Reading an antibody interface with NirD

The target is NirD, the small subunit of nitrite reductase, from an unclassified Neptuniibacter. The binder is an antibody Fv, numbered sequentially along each chain. Every complex here is a model, and every outcome is a prediction rather than a measurement.

Target sequence: MTTIDSNAEWIDLCSKNDLIPHSGVAAMHEGQQIALFYIPEYENEIFAVGNNDPFSGSNVLSRGLIGDLQGEPMVASPLYKQHFSLSSGACIEEPDVSVPVWPARFVDDQVQIML

Starting design: VH: QVQLVQSGAEVKKPGSSVKVSCKASGGIFSDSIYSWVRQAPGQGLEWMGWISPALGLTNYAQKFQGRVIITADESSNTAYMELNSLKSEDTAVYYCAKEENYFTFDPDDIGSGALDIWGQGTMVTVSS VL: DIVLTQTPLSLPVSLGDQASISCRSSQSFKFKYFGKNLHWYLQKPGQSPKLLIYKVSNRASGVPDRFSGSGSGTDFTLKISRVEAEDLGVYFCSQLGEGYRTTFGAGTKLELK

Modelled complex:
């Protein structure tokens, strides 16, 4: 039986050394601007979300403040501080608004995401 | 205590440009968003745009898009507003004003657009 | 963009009167966040505007208790319980709209009868 080739493939995006704990960095892959957050205190440690702030249209979320609300890792946008879940992408201030999220992990010294 | 001090009054001819400065003192320049607001004689307030020096981002009112350029110089703690292709209806007092934009995570501290400190205003007169 | 309609445009008073100024937004916001970002300013003669009330009902530092703000949705009100001479001038409402653009109302002139 032939398995259909899956799009569930992990890709190498950047080196772990490109990341700063408790901070975000921006990365680009095939025209998509991705915000990566390294938070060692969480079991998953690393989170990938869209870098676009949907309220301003600016690619700034990687420059936001990281925090925790009731166990949920979050980023506050650096402009007007709306909060987005790093796990689900959902916005606290407008629950019908979200940003894209992607699974992310470390393998060896590489940051991988699943697109 | 933050203060905003603007450059002096200017008289300009139609078709020219003006660049007004706004120097901030008494705080950290990049901890604020700076807006420009004008007021024609006997008229109300008209928001023109803002700049976030920390992020290098600008936002303009649609009426002024293409004519206004707002910039900031962090080395001098100064914001600038340049208005091009001046017309007589651009005669106004031009204010800079700021709102706080502290780095904070607290959900109760989200931004609001409230302009808490204003400069003294700069009269720009456009006449032939 | 939003239009903020202030009424009245001119409000003659005697000192000690109660005064009330209305600000109405032309439309509801797509995002509920922006509806709360309604602010009030006073511009005294010959001066720059000064923040009085932010986020509908919060008094700015140094603003006396006689000033209060209220409202929700598209309808907002500034009240002055006892007008003093220092309160005379033009009152403006403003709102932070979608795309993070600010709009001002046309102003209400508070003046002696």
């Amino acid at each position: 039986m032939t398995t259909i080739d899956s799009n569930a493939e992990w890709i190498d995006l950047c080196s772990k050394n490109d990341l700063i704990p408790h901070s975000g960095v921006a990365a680009m892959h095939e025209g998509q601007q991705i915000a990566l957050f390294y938070i060692p205190e969480y079991e998953n440690e690393i989170f990938a979300v869209g870098n676009n702030d949907p309220f301003s249209g600016s690619n700034v979320l990687s420059r936001g403040l990281i925090g925790d609300l009731q166990g949920e890792p979050m980023v506050a946008s650096p402009l007007y501080k709306q909060h987005f879940s790093l796990s689900s992408g959902a916005c606290i201030e407008e629950p019908d608004v979200s940003v894209p999220v992607w699974p992310a992990r470390f393998v060896d010294d590489q940051v991988q995401i699943m697109l | 205590q933050v203060q905003l001090v603007q450059s002096g009054a200017e008289v300009k001819k139609p078709g020219s440009s003006v660049k007004v400065s706004c120097k901030a003192s008494g705080g950290i320049f990049s901890d604020s968003i700076y807006s420009w607001v004008r007021q024609a004689p006997g008229q109300g307030l008209e928001w023109m745009g803002w700049i976030s020096p920390a992020l290098g981002l600008t936002n303009y009112a649609q009426k002024f898009q293409g004519r206004v350029i707002i910039t900031a110089d962090e080395s001098s703690n100064t914001a600038y507003m340049e208005l091009n292709s001046l017309k007589s209806e651009d005669t106004a007092v031009y204010y800079c004003a700021k709102e706080e934009n502290y780095f904070t995570f607290d959900p109760d501290d989200i931004g609001s657009g409230a302009l808490d400190i204003w400069g003294q205003g700069t009269m720009v007169t456009v006449s032939s | 963009d939003i239009v903020l309609t202030q009424t009245p445009l001119s409000l003659p008073v005697s000192l000690g009167d109660q005064a009330s100024i209305s600000c109405r937004s032309s439309q509801s916001f797509k995002f509920k966040y922006f509806g709360k970002n309604l602010h009030w300013y006073l511009q005294k003669p010959g001066q720059s505007p000064k923040l009085l009330i932010y986020k509908v009902s919060n008094r700015a530092s140094g603003v006396p208790d006689r000033f209060s703000g209220s409202g929700s949705g598209t309808d907002f009100t500034l009240k002055i319980s006892r007008v003093e001479a220092e309160d005379l001038g033009v009152y403006f409402c403003s709102q932070l709209g979608e795309g993070y653009r600010t709009t001002f109302g046309a102003g209400t002139k508070l003046e002696l009868k």

In the starting design, CDR-H2 lies against target Arg63, Pro78 and Leu79. CDR-H3 reaches from target Tyr80 to a strand surface that includes Ile66, Met74 and His83. The light chain meets target Phe55, Tyr80 and Glu94. This design is the first baseline, the best so far, on which each candidate is built.

Problem: Is heavy-chain S52N + L55V predicted to strengthen or weaken the complex?

Solution: It weakens it greatly, and no reliable pose emerges. In CDR-H2, Ser52 only grazes target Leu79, while Leu55 rests against Arg63, Pro78 and Leu79. Valine may be too short to span that patch, though either replacement could be responsible.

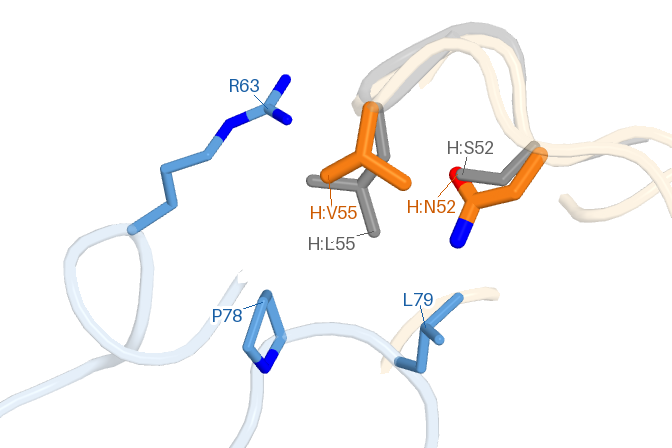
Heavy-chain S52N + L55V laid onto the baseline pose, with old side chains gray, new ones orange, and target Arg63, Pro78 and Leu79 blue. Only one of the repeated predictions is pictured each time, with dashes for its possible hydrogen bonds; the text follows the consensus of the predictions, so the two can differ.

Problem: Is the heavy-chain L55K + G111K candidate expected to bind more tightly than the baseline?

Solution: No, far less tightly, and its placement is uncertain. Lysine at 55 would bring a positive charge near target Arg63. In CDR-H3, Gly111 forms a backbone-to-backbone hydrogen bond with target Tyr80, an approach that may leave little room for a side chain.

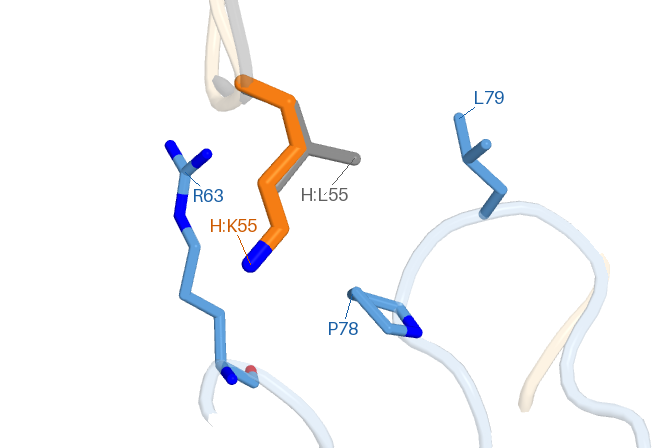
Heavy-chain L55K laid onto the baseline pose near target Arg63, Pro78 and Leu79.

Problem: For light-chain Y33H + Y100L, which way does predicted binding move?

Solution: Upward, and this becomes the baseline. In CDR-L1, Tyr33 offers only a backbone hydrogen bond to target Glu94. His33 keeps it, nestles against Phe55, Gln82 and Glu93, and adds hydrogen bonds to Gln82 and Glu94. In CDR-L3, Leu100 stays against target Ser56 and Tyr80 but gives up the tyrosine's contacts with Phe55 and Gln82. The compact, polar histidine plausibly makes up for that loss.

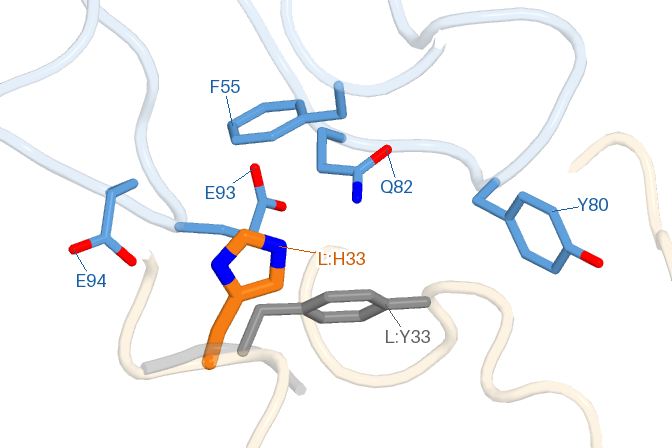
Light-chain Y33H among target Phe55, Tyr80, Gln82, Glu93 and Glu94.

Problem: Does heavy-chain F105K + G111I cost any predicted binding?

Solution: Yes, a great deal, leaving no dependable pose. Phe105 in CDR-H3 covers a largely hydrophobic target surface including Leu65, Ile66, Met74 and Ala76, a poor home for a charge. Isoleucine may also crowd the backbone bond from position 111 to target Tyr80.

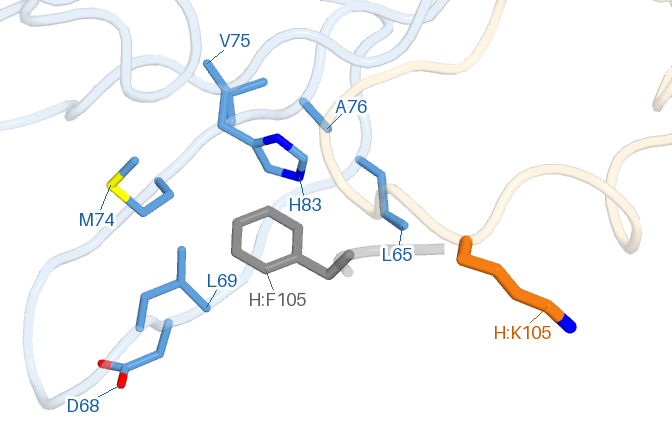
Heavy-chain F105K laid onto the baseline pose by target Leu65, Met74, Ala76 and His83.

Problem: Would heavy-chain S112Y + light-chain F31Q be a predicted step backward?

Solution: Yes, binding worsens. Position 112 in CDR-H3 only brushes target Tyr80 with either side chain. In CDR-L1, Gln31 keeps the phenylalanine's contacts with target Phe55 and Glu94 but loses Val97, suggesting that a ring fills this site better.

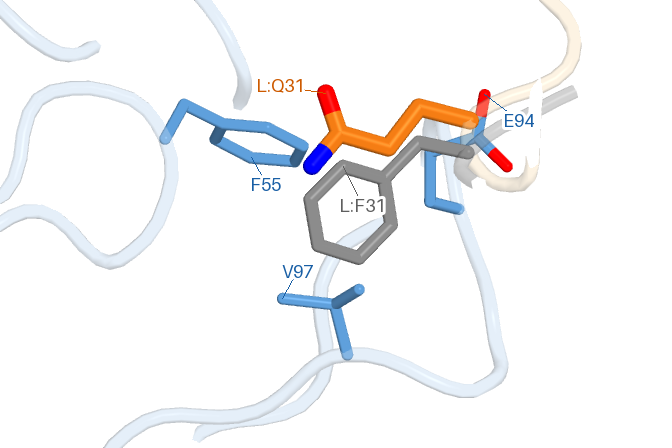
Light-chain F31Q beside target Phe55, Glu94 and Val97.

Problem: Does light-chain F31P + K32E strengthen or weaken the modelled complex?

Solution: It weakens it sharply. Pro31 touches target Glu94 and Pro95 but leaves Phe55 and Val97. Glu32 loses the backbone hydrogen bond that Lys32 makes to target Glu94 and finds no lasting partner. Proline may reshape the loop, and the acidic target stretch may repel glutamate.

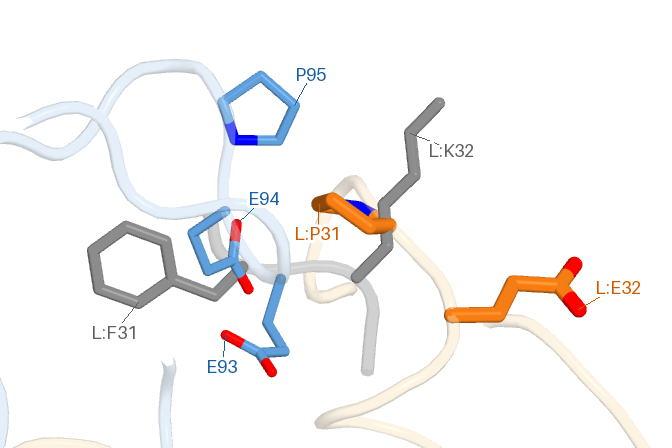
Light-chain F31P + K32E near target Glu93, Glu94 and Pro95, with the old binder laid onto the new pose.

Problem: Is the heavy-chain F105W + P107V candidate predicted to bind more tightly than the baseline?

Solution: Yes, and both replacements carry forward. Trp105 lies on target Leu65, Gly67, Met74, Ala76 and His83, a narrower footprint than phenylalanine's. Val107, however, settles against target Leu69 and His83, which proline only skims. Together they may fit this hydrophobic surface more snugly.

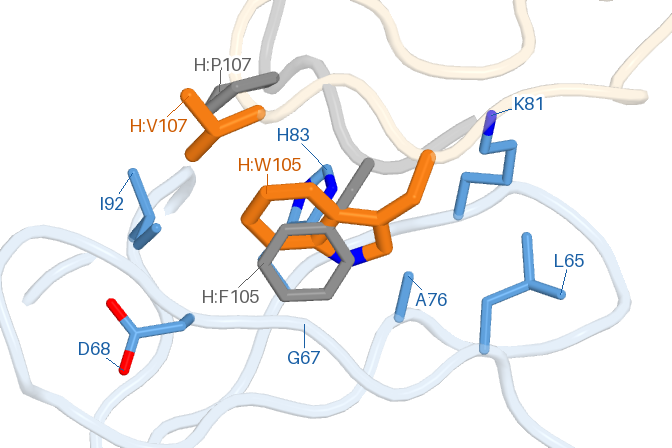
Heavy-chain F105W + P107V against target Leu65, Gly67, Ala76 and His83.

Problem: For heavy-chain G111V + light-chain F31L, what is the direction of any computed change in binding?

Solution: Steeply downward, with no trustworthy pose. Valine puts a branched side chain where glycine meets the backbone of target Tyr80. Leucine keeps position 31 hydrophobic but removes the ring beside target Phe55. Either could matter.

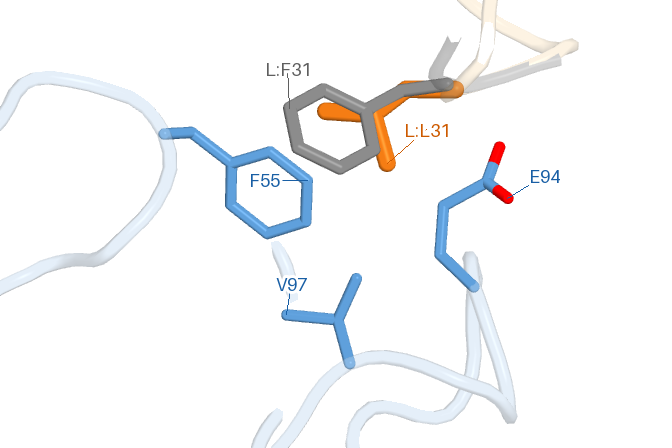
Light-chain F31L with target Phe55, Glu94 and Val97.

Problem: Does light-chain H33Q + E98M cost anything in predicted binding?

Solution: Yes, the loss is large. Gln33 retains only a contact with target Glu93, dropping the histidine's hydrogen bonds to Gln82 and Glu94. In CDR-L3, Met98 reaches target Phe55 and Glu94, where glutamate hardly engages. That added packing apparently cannot replace the polar network.

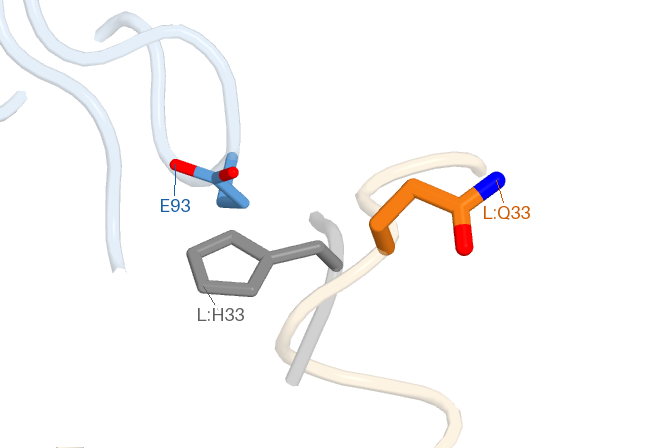
Light-chain H33Q near target Glu93, with the old binder laid onto the new pose.

Problem: Would heavy-chain E100I + light-chain F31Y be a step backward in the model?

Solution: No, it is a large step forward and the new baseline. Tyr31 meets target Phe55, Glu94 and Val97 just as phenylalanine does, and position 100 in CDR-H3 has no stable target contact before or after, so the direct contacts do not explain the gain. Elsewhere, heavy-chain Trp50, Asn101 and the Asp109 backbone gain hydrogen bonds to target Tyr80, Lys81 and His83, respectively. The loops may be settling differently.

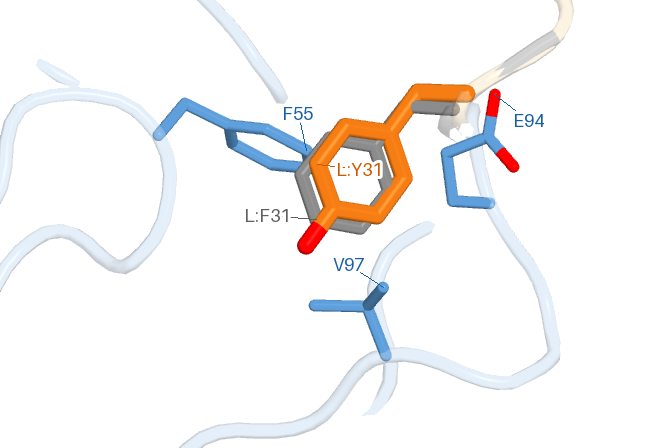
Light-chain F31Y against target Phe55, Glu94 and Val97.

Problem: Should heavy-chain G111I + G113S strengthen or weaken the complex, according to the prediction?

Solution: It weakens it substantially. Ile111 touches target Tyr80, but the backbone hydrogen bond disappears, as does the bond from heavy-chain Trp50 to Tyr80. Ser113, like glycine, makes only glancing contact there. This supports the idea that bulk at 111 disturbs a close fit.

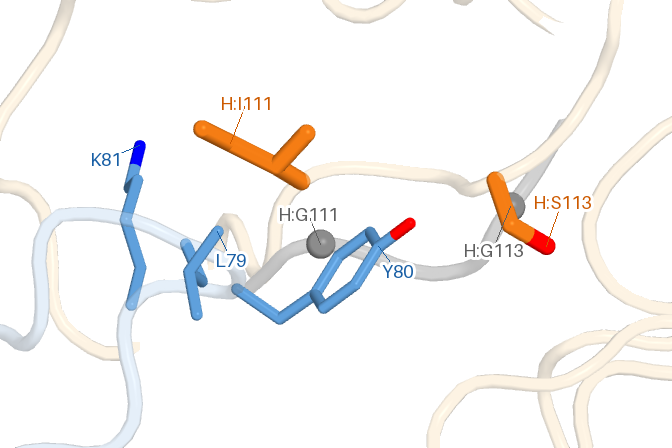
Heavy-chain G111I + G113S beside target Leu79, Tyr80 and Lys81.

Problem: Is the heavy-chain Y102V + G113W candidate expected to bind more tightly than the baseline?

Solution: No, much less tightly. In CDR-H3, Val102 largely gives up the tyrosine's contact with target Lys81. Trp113 gains packing and a hydrogen bond with target Leu79, but heavy-chain Ile33 loses Leu79 and Tyr80, and Trp50 loses its hold on Leu79. The large ring seems to displace existing partners.

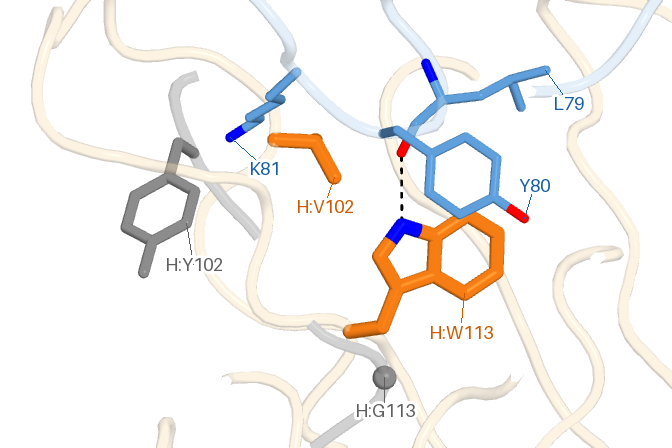
Heavy-chain Y102V + G113W around target Leu79, Tyr80 and Lys81.

Problem: For heavy-chain L55F + light-chain L100Y, which way does modelled binding shift?

Solution: Far downward. The restored Tyr100 regains target Phe55 and a hydrogen bond to Gln82. Heavy-chain Phe55 gains a backbone bond to target Arg63 but loses the leucine's contacts with Val60 and Leu79. Hydrogen bonds to target Tyr80 and Lys81 also vanish elsewhere, perhaps because the bulkier rings shift the fit.

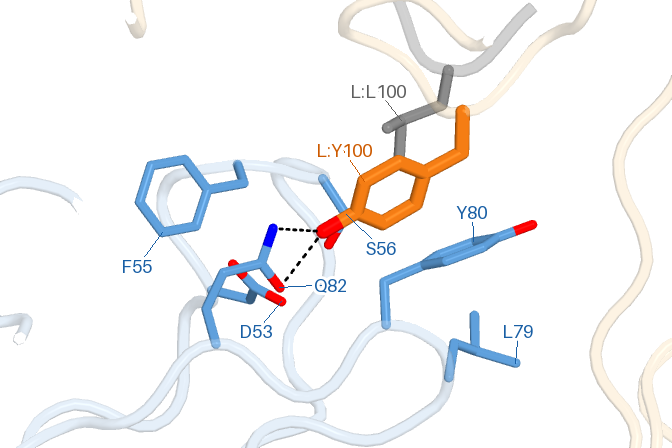
Light-chain L100Y near target Phe55, Ser56, Tyr80 and Gln82.

Problem: Is heavy-chain E99Q + V107I predicted to cost any binding?

Solution: Yes, heavily, and the model cannot place the binder with confidence. Glu99 in CDR-H3 touches and hydrogen-bonds to target Tyr80, and neutral glutamine may be a weaker acceptor. Isoleucine could also crowd target Leu69, so the cause remains open.

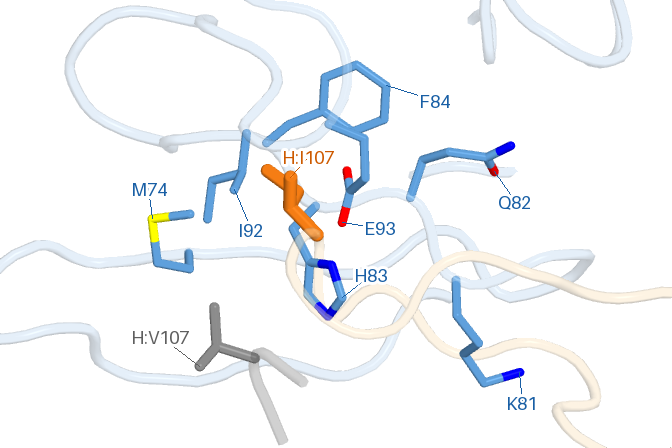
Heavy-chain V107I laid onto the baseline pose near target Met74, His83 and Ile92.

Problem: Would heavy-chain W105V + V107Y be a computed step backward?

Solution: Yes, binding worsens. Val105 abandons the tryptophan's broad footprint and merely grazes target Ile66. Tyr107 keeps target Leu69, adds Met74, His83 and Ile92, and hydrogen-bonds to the Asp68 backbone. A ring at 107 evidently does not fully substitute for one at 105.

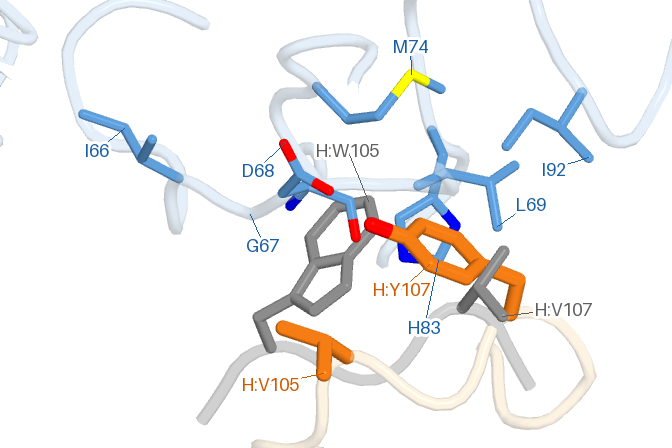
Heavy-chain W105V + V107Y by target Ile66, Asp68, Leu69, Met74, His83 and Ile92.

Problem: Does heavy-chain L57N + light-chain L96Y strengthen or weaken the predicted complex?

Solution: It weakens it severely, and no convincing pose remains. Leu57 in CDR-H2 leans on target Ser58, and Leu96 in CDR-L3 on target Tyr80. Asparagine removes hydrophobic surface, while tyrosine may overfill the space around Tyr80.

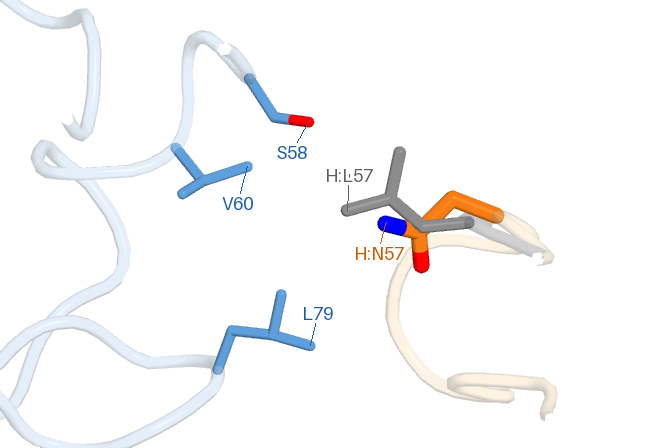
Heavy-chain L57N laid onto the baseline pose near target Ser58, Val60 and Leu79.

Problem: Is the heavy-chain L57F + light-chain L100N candidate modelled to bind more tightly than the baseline?

Solution: No, far less tightly. Phe57 trades target Ser58 for Val60, which heavy-chain Leu55 no longer touches. Asn100 still meets target Ser56 and Tyr80, but its polar amide may suit the aromatic ring less well than leucine does.

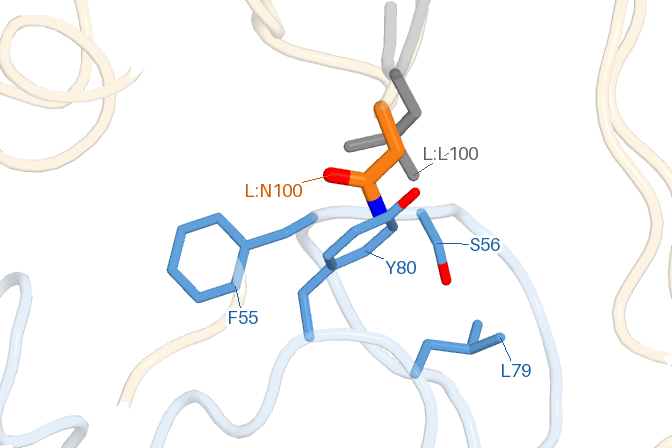
Light-chain L100N beside target Phe55, Ser56, Leu79 and Tyr80.

The best design carries heavy-chain E100I + F105W + P107V and light-chain F31Y + Y33H + Y100L. It is predicted to bind far better than the start, with a confidently modelled interface.

Final design: VH: QVQLVQSGAEVKKPGSSVKVSCKASGGIFSDSIYSWVRQAPGQGLEWMGWISPALGLTNYAQKFQGRVIITADESSNTAYMELNSLKSEDTAVYYCAKEINYFTWDVDDIGSGALDIWGQGTMVTVSS VL: DIVLTQTPLSLPVSLGDQASISCRSSQSFKYKHFGKNLHWYLQKPGQSPKLLIYKVSNRASGVPDRFSGSGSGTDFTLKISRVEAEDLGVYFCSQLGEGLRTTFGAGTKLELK

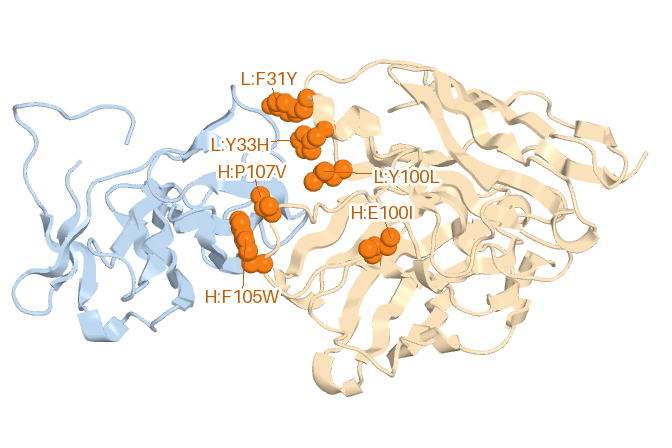
The whole final complex, with the target pale blue, the binder pale orange and side chains that differ from the start as orange spheres.

Since replacements always come in pairs, each single-position preference is an inference. The predictions favor a close fit around target Leu79 and Tyr80: heavy-chain Ile33 and Trp50 for packing, Glu99 for a hydrogen bond, Gly111 for backbone contact, and leucines at heavy-chain 55 and 57 and light-chain 96 and 100. On the strand surface around target Met74 and His83, they favor a large aromatic at heavy-chain 105 with a compact valine at 107. Near target Phe55, Gln82 and Glu94, they favor an aromatic at light-chain 31, the original lysine at 32 and a hydrogen-bonding histidine at 33. Isoleucine at heavy-chain 100 accompanies a large predicted gain without steadily touching the target.

The predictions argue against side chains at heavy-chain 111 and 113, charge on the hydrophobic patches, an acid facing target Glu94, and new contacts that come at the expense of those around Tyr80.